Shaping a nanobody against a peptidyl-prolyl cis-trans isomerase

The target was a peptidyl-prolyl cis-trans isomerase, or possibly one domain of it: MSFGQRDYDRTKPEIDFPGETPPTELVVEDLIEGSGPAVEAGSRVQVHYVGVAWSTGEEFDASWNRGTPLPLTVGVGQVIAGWDQGLLGMKVGGRRRLEIPPHLGYGARGAGSAIGPNETLIFVCDLVSVD

The starting binder was a 120-residue nanobody: QVQLQESGGGLVQPGGSLRLSCAASGSTLNLYNMGWYRQDPGKGRELVALITFDGITKYAGSVKGRFTISRDNAKNTVYLEMSSLKPEDTAVYYCNAKQPKYGPLLETFWGQGTQVTVSS

Modelled complex:
Amino acid sequence: MSFGQRDYDRTKPEIDFPGETPPTELVVEDLIEGSGPAVEAGSRVQVHYVGVAWSTGEEFDASWNRGTPLPLTVGVGQVIAGWDQGLLGMKVGGRRRLEIPPHLGYGARGAGSAIGPNETLIFVCDLVSVD
Amino acid sequence: QVQLQESGGGLVQPGGSLRLSCAASGSTLNLYNMGWYRQDPGKGRELVALITFDGITKYAGSVKGRFTISRDNAKNTVYLEMSSLKPEDTAVYYCNAKQPKYGPLLETFWGQGTQVTVSS
């Protein structure tokens, strides 16, 4: 395990925009390669993240602001499909950028006031630990 | 909160057809993304088909072209039409309703399941 049960030592990332046209499919880019076994469906993980809306460039959520990573089980529909698909293959200590088209995010419905209809999402996710 | 009840499962021969229904109560389905999942004993639930609140559908590769998900919001019901059934389709099928909860998290409601058995 690259990071034990102690404090996670990376900091909240800034999210860069790649351009003007949002993707139509899930885009996955490793910014930092992790180590150890790759995440599979059913893996219980802890993830730090920052989420930004493509259309506005504005942050709508970040676990970093709360000081604790988000616990979840990958691949079981606990999270949006872009996460269930996009976190597969991550290794502990890794940082991954996900560009999530609306059909893998919140679709035409959106989510509360921060995420409007048909929004493309950008997440940067850190895999803090795997159970 | 929504409550889901599946029906329409049973025993069918290979190549046969079934229609599963998922009736909702306690809330209307019109705001939920709906899905069908299936599960073998001792394994996790596998997504079979998804239909969004606005009617967009997605299918697992193993069922594409054979299964059709649909929704009838007036009847508060979601359907799975299954054709060209194979022994590999044998499983308990679960109806599922999802809506956003918090951050990337979804709030998820499950039905009790209905058995589909494909055997000679």
């Amino acid at each position: 395990m690259s990071f034990g049960q102690r404090d996670y030592d990376r900091t909240k990332p800034e999210i860069d925009f790649p351009g003007e046209t949002p993707p139509t499919e899930l885009v996955v880019e490793d910014l930092i390669e992790g180590s150890g076994p790759a995440v599979e469906a059913g893996s219980r993980v802890q993830v730090h993240y920052v989420g930004v809306a493509w259309s506005t460039g504005e942050e709508f959520d970040a676990s970093w602001n709360r000081g604790t990573p988000l616990p979840l089980t990958v691949g079981v529909g606990q999270v949006i499909a872009g996460w269930d698909q996009g976190l597969l293959g991550m290794k502990v200590g890794g940082r991954r950028r996900l560009e999530i088209p609306p059909h893998l995010g919140y679709g035409a419905r959106g989510a509360g006031s921060a995420i409007g209809p048909n929004e493309t999402l950008i997440f940067v996710c850190d895999l803090v630990s795997v159970d | 909160q929504v409550q889901l009840q599946e029906s329409g499962g049973g025993l069918v021969q290979p190549g046969g057809s079934l229609r599963l229904s998922c009736a909702a109560s306690g809330s209307t389905l019109n705001l939920y993304n709906m899905g069908w999942y299936r599960q073998d004993p001792g394994k996790g639930r596998e997504l079979v088909a998804l239909i969004t609140f606005d009617g967009i559908t997605k299918y697992a590769g193993s069922v594409k072209g054979r299964f059709t998900i649909s929704r009838d919001n007036a009847k508060n019901t979601v359907y799975l039409e299954m054709s060209s059934l194979k022994p590999e389709d044998t499983a308990v099928y679960y109806c599922n309703a999802k809506q956003p909860k918090y951050g990337p998290l979804l709030e998820t409601f499950w039905g009790q399941g209905t058995q589909v058995t494909v055997s000679s």

All structures and binding outcomes here were computed rather than measured. Numbering runs sequentially along each chain, not by an antibody scheme, and residues belong to the binder unless assigned to the target.

In the starting model, CDR3 placed P104 in a hydrophobic pocket formed by target Y49, L70, V79 and W83. The backbones of P104 and L106 hydrogen-bonded to target I80 and Q78, respectively, while CDR1 and CDR2 touched another target loop at R109 and A108. Each variant was made from the running best and compared with it.

L106E weakened predicted binding and was dropped. Besides its backbone bond, the leucine had rested against target V79 and I80, whereas the glutamate variant could not be placed reliably. A charge was probably costly beside those nonpolar side chains.

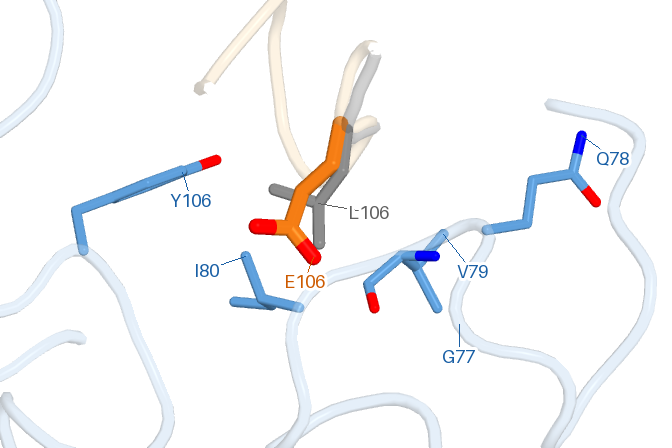
L106E near target Q78, V79 and I80, with the old side chain gray, the new one orange and target residues blue. Each close-up shows one of several predicted models, with close polar atoms joined by dashes; a bond that most other predictions lack is treated as absent in the text.

Swapping in Y32L left the nanobody a much stronger predicted binder, and it became the running best. The CDR1 tyrosine had made no steady contact, but leucine settled against target Y106 and R109. Nearby, N30 and the backbone of L29 gained hydrogen bonds to that arginine. A compact, branched side chain seemed to fit where the ring had not, helping the surrounding loop engage.

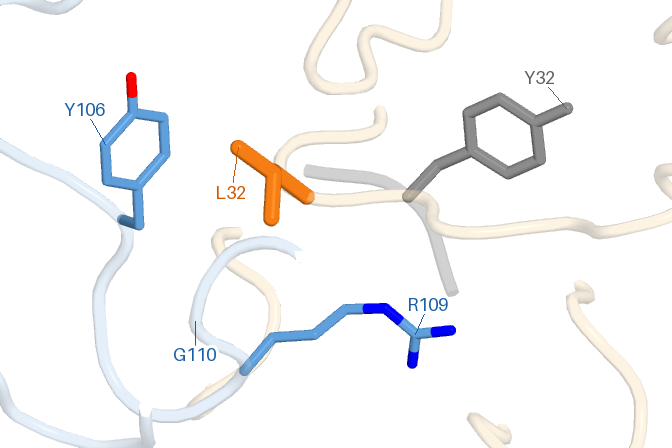
Y32L beside target Y106, R109 and G110.

The variant combining L31Y, L32V, D54S and L106V behaved as a badly compromised binder in the prediction. No dependable pose emerged. The shorter valines may have failed to reach target Y106 and R109 from position 32, and target V79 and I80 from position 106. However, D54 had also touched target A108, and the blame could not be divided among the four substitutions.

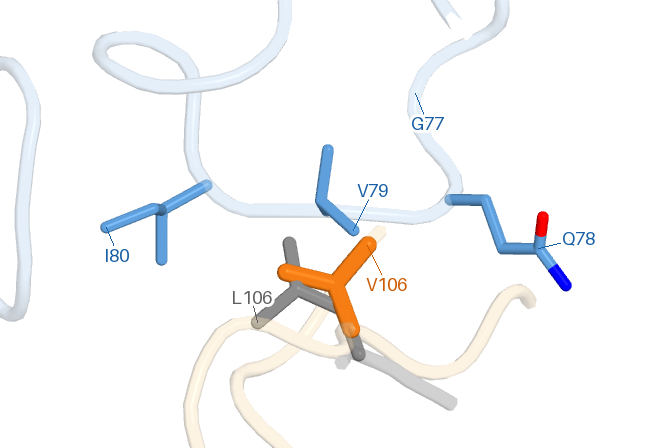
L106V beside target G77, Q78, V79 and I80.

Bottom line on L31I: predicted binding was essentially unaffected, so leucine stayed. Both isomers only grazed target R109, suggesting that branching mattered little at this edge of CDR1. New contacts elsewhere, including a hydrogen bond from D54 to the backbone of target A108, brought no clear benefit.

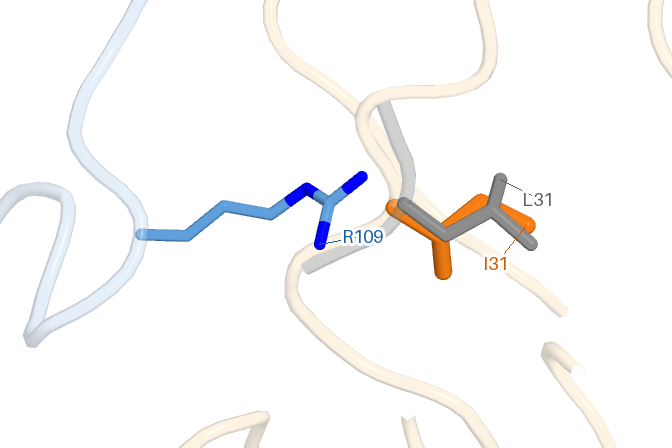
L31I beside target R109.

N30M weakened modelled binding and was set aside. Methionine still lay against target R109 but lost the hydrogen bond that the polar asparagine had made. L32 also lost contact with that arginine, and D54 with target A108, so the cost may have spread beyond a single bond.

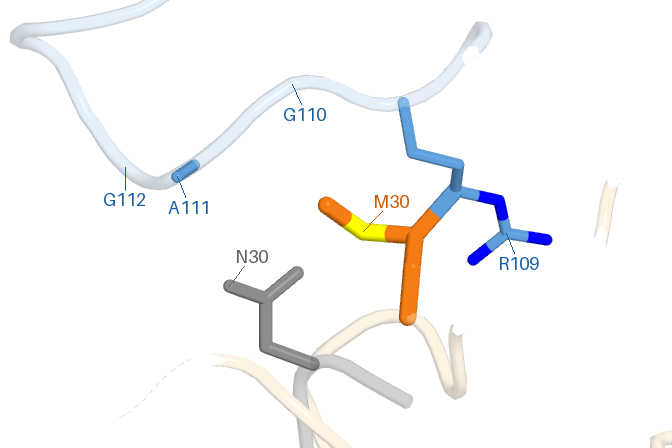
N30M near the target loop from R109 to G112.

Swapping in L31F, F53M, G103A and L105P left a far weaker predicted binder with no reliable pose. The backbone of G103 had bonded to target Y106, while L105 had leaned on target L70 and Q78. An added methyl group and a rigid proline could have distorted this CDR3 turn, although removing the F53 ring from target A108 and R109 was another possible cause.

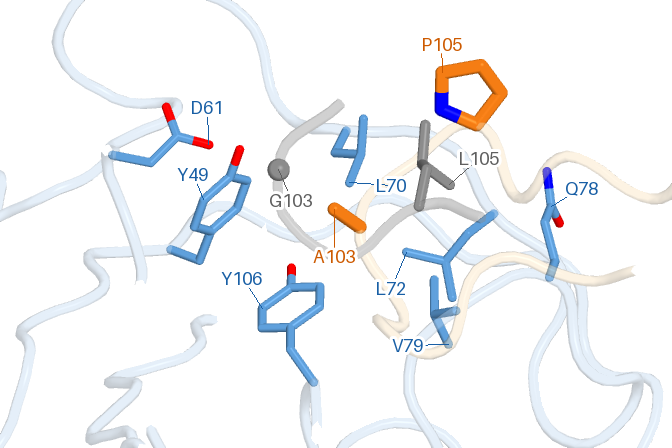
G103A and L105P laid onto the earlier design's pose, near target Y49, L70, Q78 and Y106.

The variant carrying F53L, D54E, Y102F and G103N behaved as a much poorer binder in the model, with no trustworthy placement. Y102 had hydrogen-bonded to target R66, and phenylalanine lacks its hydroxyl. G103 was again replaced by something larger, which may have crowded the turn, but neither effect was separated from the two CDR2 changes beside target A108.

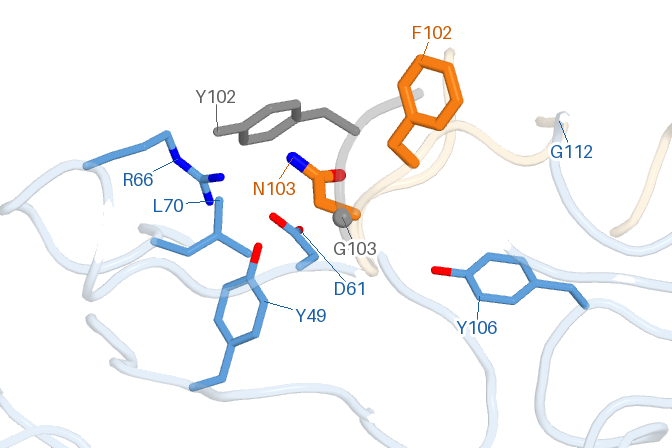
G103N and Y102F near target D61, R66, L70 and Y106.

Bottom line on L32M: far poorer predicted binding, so leucine was retained. Methionine kept none of leucine's packing against target Y106 and R109, and the hydrogen bonds from L29 and N30 to the arginine disappeared. Together with the original tyrosine, this suggested that position 32 needed leucine's shape as well as its hydrophobicity.

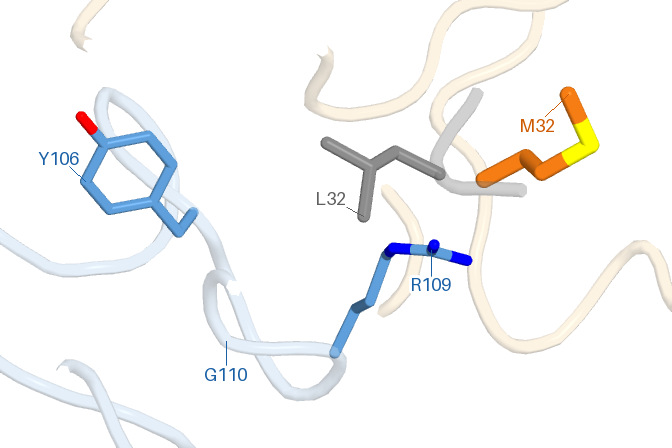
L32M beside target Y106, R109 and G110.

N30S, Y102S and L105G together weakened predicted binding and were not kept. S30 only skimmed target R109, without asparagine's hydrogen bond. S102 lost tyrosine's hold on target R66 and L70, and G105 traded leucine's packing against target L70 and Q78 for faint contact with target Q78 and V79. The smaller residues probably fell short of their partners, though their individual costs were unknown.

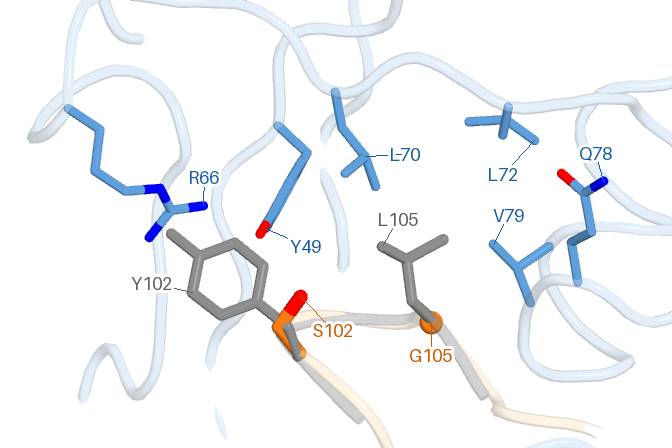
L105G and Y102S near target R66, L70, Q78 and V79.

Swapping in L29S, L31F and K58R gave a stronger predicted binder, and all three were kept. S29 hydrogen-bonded to target R109, N30 switched to bonding it through the backbone, and P100 gained packing against it. F31 only brushed that arginine, and R58 in CDR2 had no steady contact. The rearrangement around the target arginine was a plausible explanation, though no single substitution could be credited.

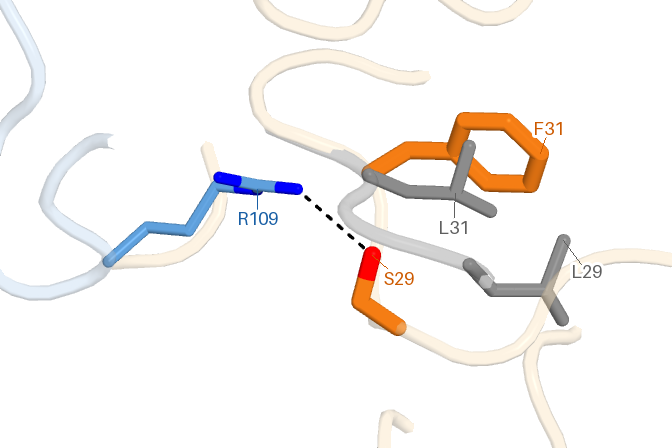
L29S and L31F beside target R109.

Variant L105F behaved as a compromised binder in the model and was dropped. The ring kept leucine's contacts with target L70 and Q78 and added target L72 and V79, but Y102 lost its packing against target L70. The extra bulk may have displaced a useful neighbor.

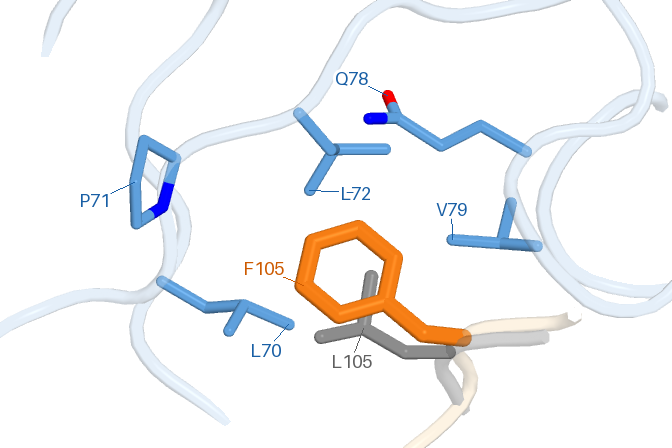
L105F among target L70, L72, Q78 and V79.

Bottom line on T52N: computed binding was about the same, and threonine stayed. Neither side chain made steady contact from this CDR2 position, which probably explained the indifference.

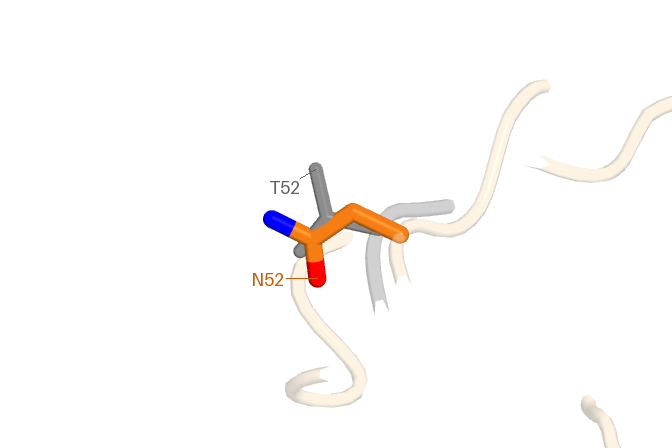
T52N, with no target residue close enough to be drawn.

F53Y had no clear effect on predicted binding and was not adopted. Both rings lay against target A108 and R109, so the added hydroxyl appeared to be tolerated without contributing.

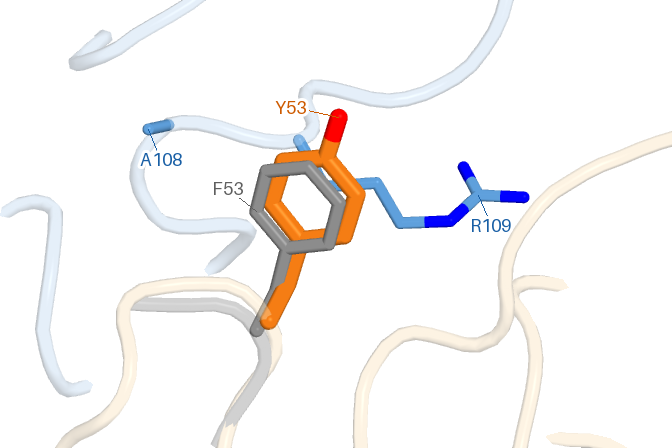
F53Y beside target A108 and R109.

Swapping in S29T, P104L and L105I left a weaker predicted binder with a shifted pose. Leucine still occupied the pocket and reached target F123, but it lost proline's contact with target V79 and the backbone bond to target I80. I105 kept its predecessor's partners, while positions 29, 32 and 53 all let go of target R109. Proline's rigidity may have helped align the binder, though it was not tested alone. The running best stood.

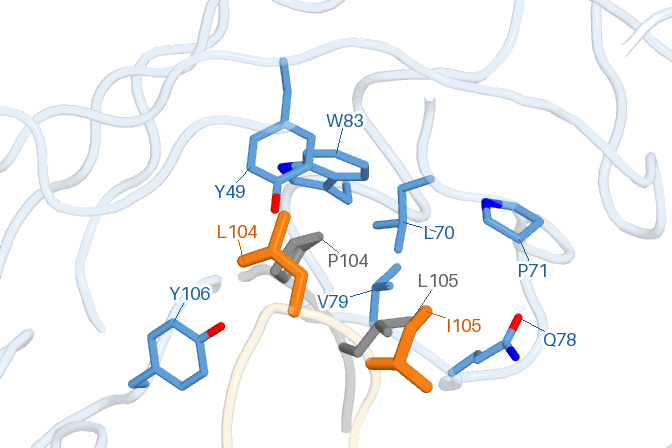
P104L and L105I among target Y49, L70, V79 and W83.

The variant with F31L, L105T, L106F and T108V behaved as a severely compromised binder in the prediction, which found no convincing pose. F31 and T108 had been marginal contacts, whereas the two CDR3 leucines had covered target L70, Q78, V79 and I80. Replacing those leucines was therefore the likelier cause, but an unproven one.

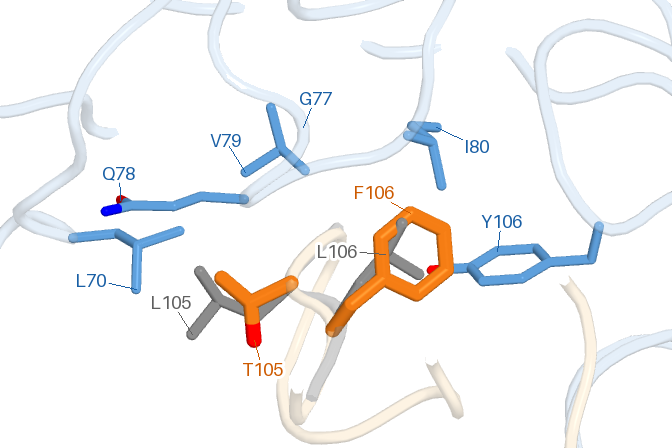
L106F and L105T near target L70, Q78, V79 and I80.

Bottom line on N30Y, L32N, Y102R and T108Y together: far poorer predicted binding, and a complex too uncertain to interpret. L32N put a polar amide where leucine had packed against target Y106 and R109, and Y102R brought a positive charge to a position beside target R66. Either could have hurt, as could the two bulky tyrosines.

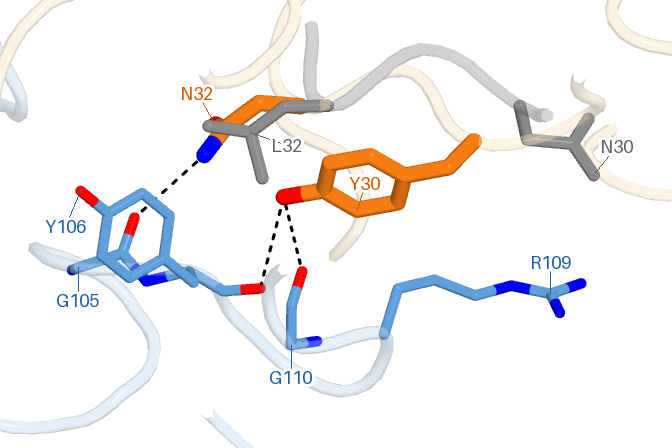
L32N and N30Y near target G105, Y106, R109 and G110.

N30G, T52N, K98S and T108S together greatly improved predicted binding, giving a new running best. G30 kept the backbone bond to target R109, while the two CDR3 serines gave up contact with target G77. New hydrogen bonds reached the target's backbone: N52 to target H103, framework Y37 to target V76, and R58 to target G75. R58 also formed a salt bridge with target D84.

Smaller side chains may have let CDR2 and the framework settle closer. T52N alone had changed little, so any benefit from it apparently depended on the accompanying substitutions.

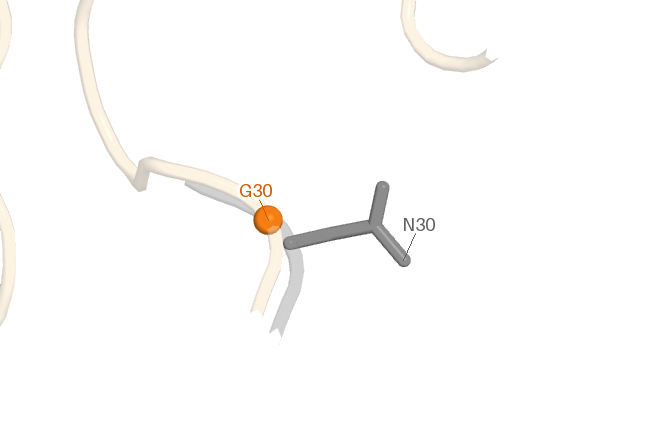
N30G, with no target residue close enough to be drawn.

Swapping in R58K left a weaker predicted binder, so arginine stayed. Despite keeping the positive charge, lysine held neither the bond to target G75 nor the salt bridge with target D84, and the hydrogen bonds from Y37 and N52 vanished too. Arginine's broad guanidinium group could probably bridge both partners and steady this side of the interface.

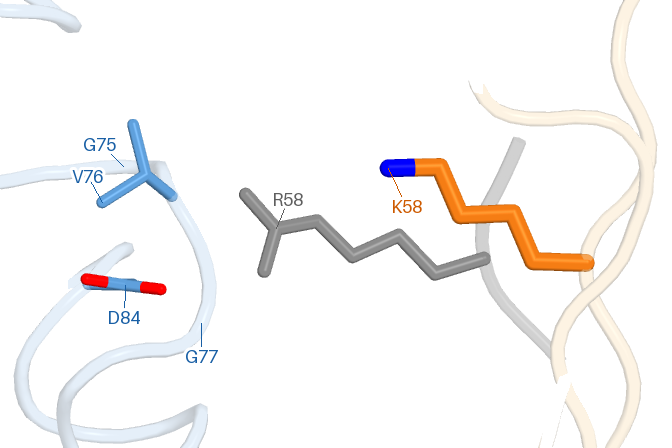
R58K near target G75, V76, G77 and D84.

The best design overall carried L29S, N30G, L31F, Y32L, T52N, K58R, K98S and T108S. Its interface was modelled with confidence, and it was predicted to bind far better than the start.

Its sequence was: QVQLQESGGGLVQPGGSLRLSCAASGSTSGFLNMGWYRQDPGKGRELVALINFDGITRYAGSVKGRFTISRDNAKNTVYLEMSSLKPEDTAVYYCNASQPKYGPLLESFWGQGTQVTVSS

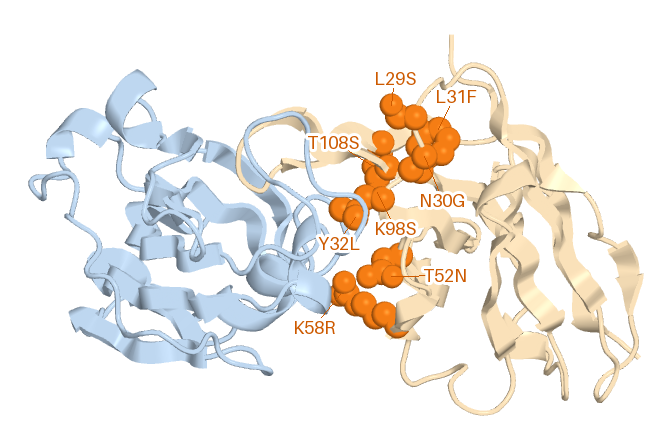
The final complex, with the target pale blue, the binder pale orange and side chains that differ from the start as orange spheres.

Against this target, the predictions favored a CDR3 turn with P104 in the hydrophobic pocket and L106 over target V79 and I80, both secured by backbone hydrogen bonds. Y102 and G103 supported the turn, although they, like P104, were only changed in combinations. A glutamate at 106 and a phenylalanine at 105 were each disfavored.

Around target Y106 and R109, the models preferred leucine at 32 over tyrosine or methionine, along with a residue at 30 that preserved a hydrogen bond to the arginine. Either phenylalanine or tyrosine served at 53, and position 31 was comparatively permissive. Toward target G75 and D84, they favored arginine over lysine at 58, in a design with small residues at 30, 98 and 108 and with Y37 and N52 bonding to the target's backbone.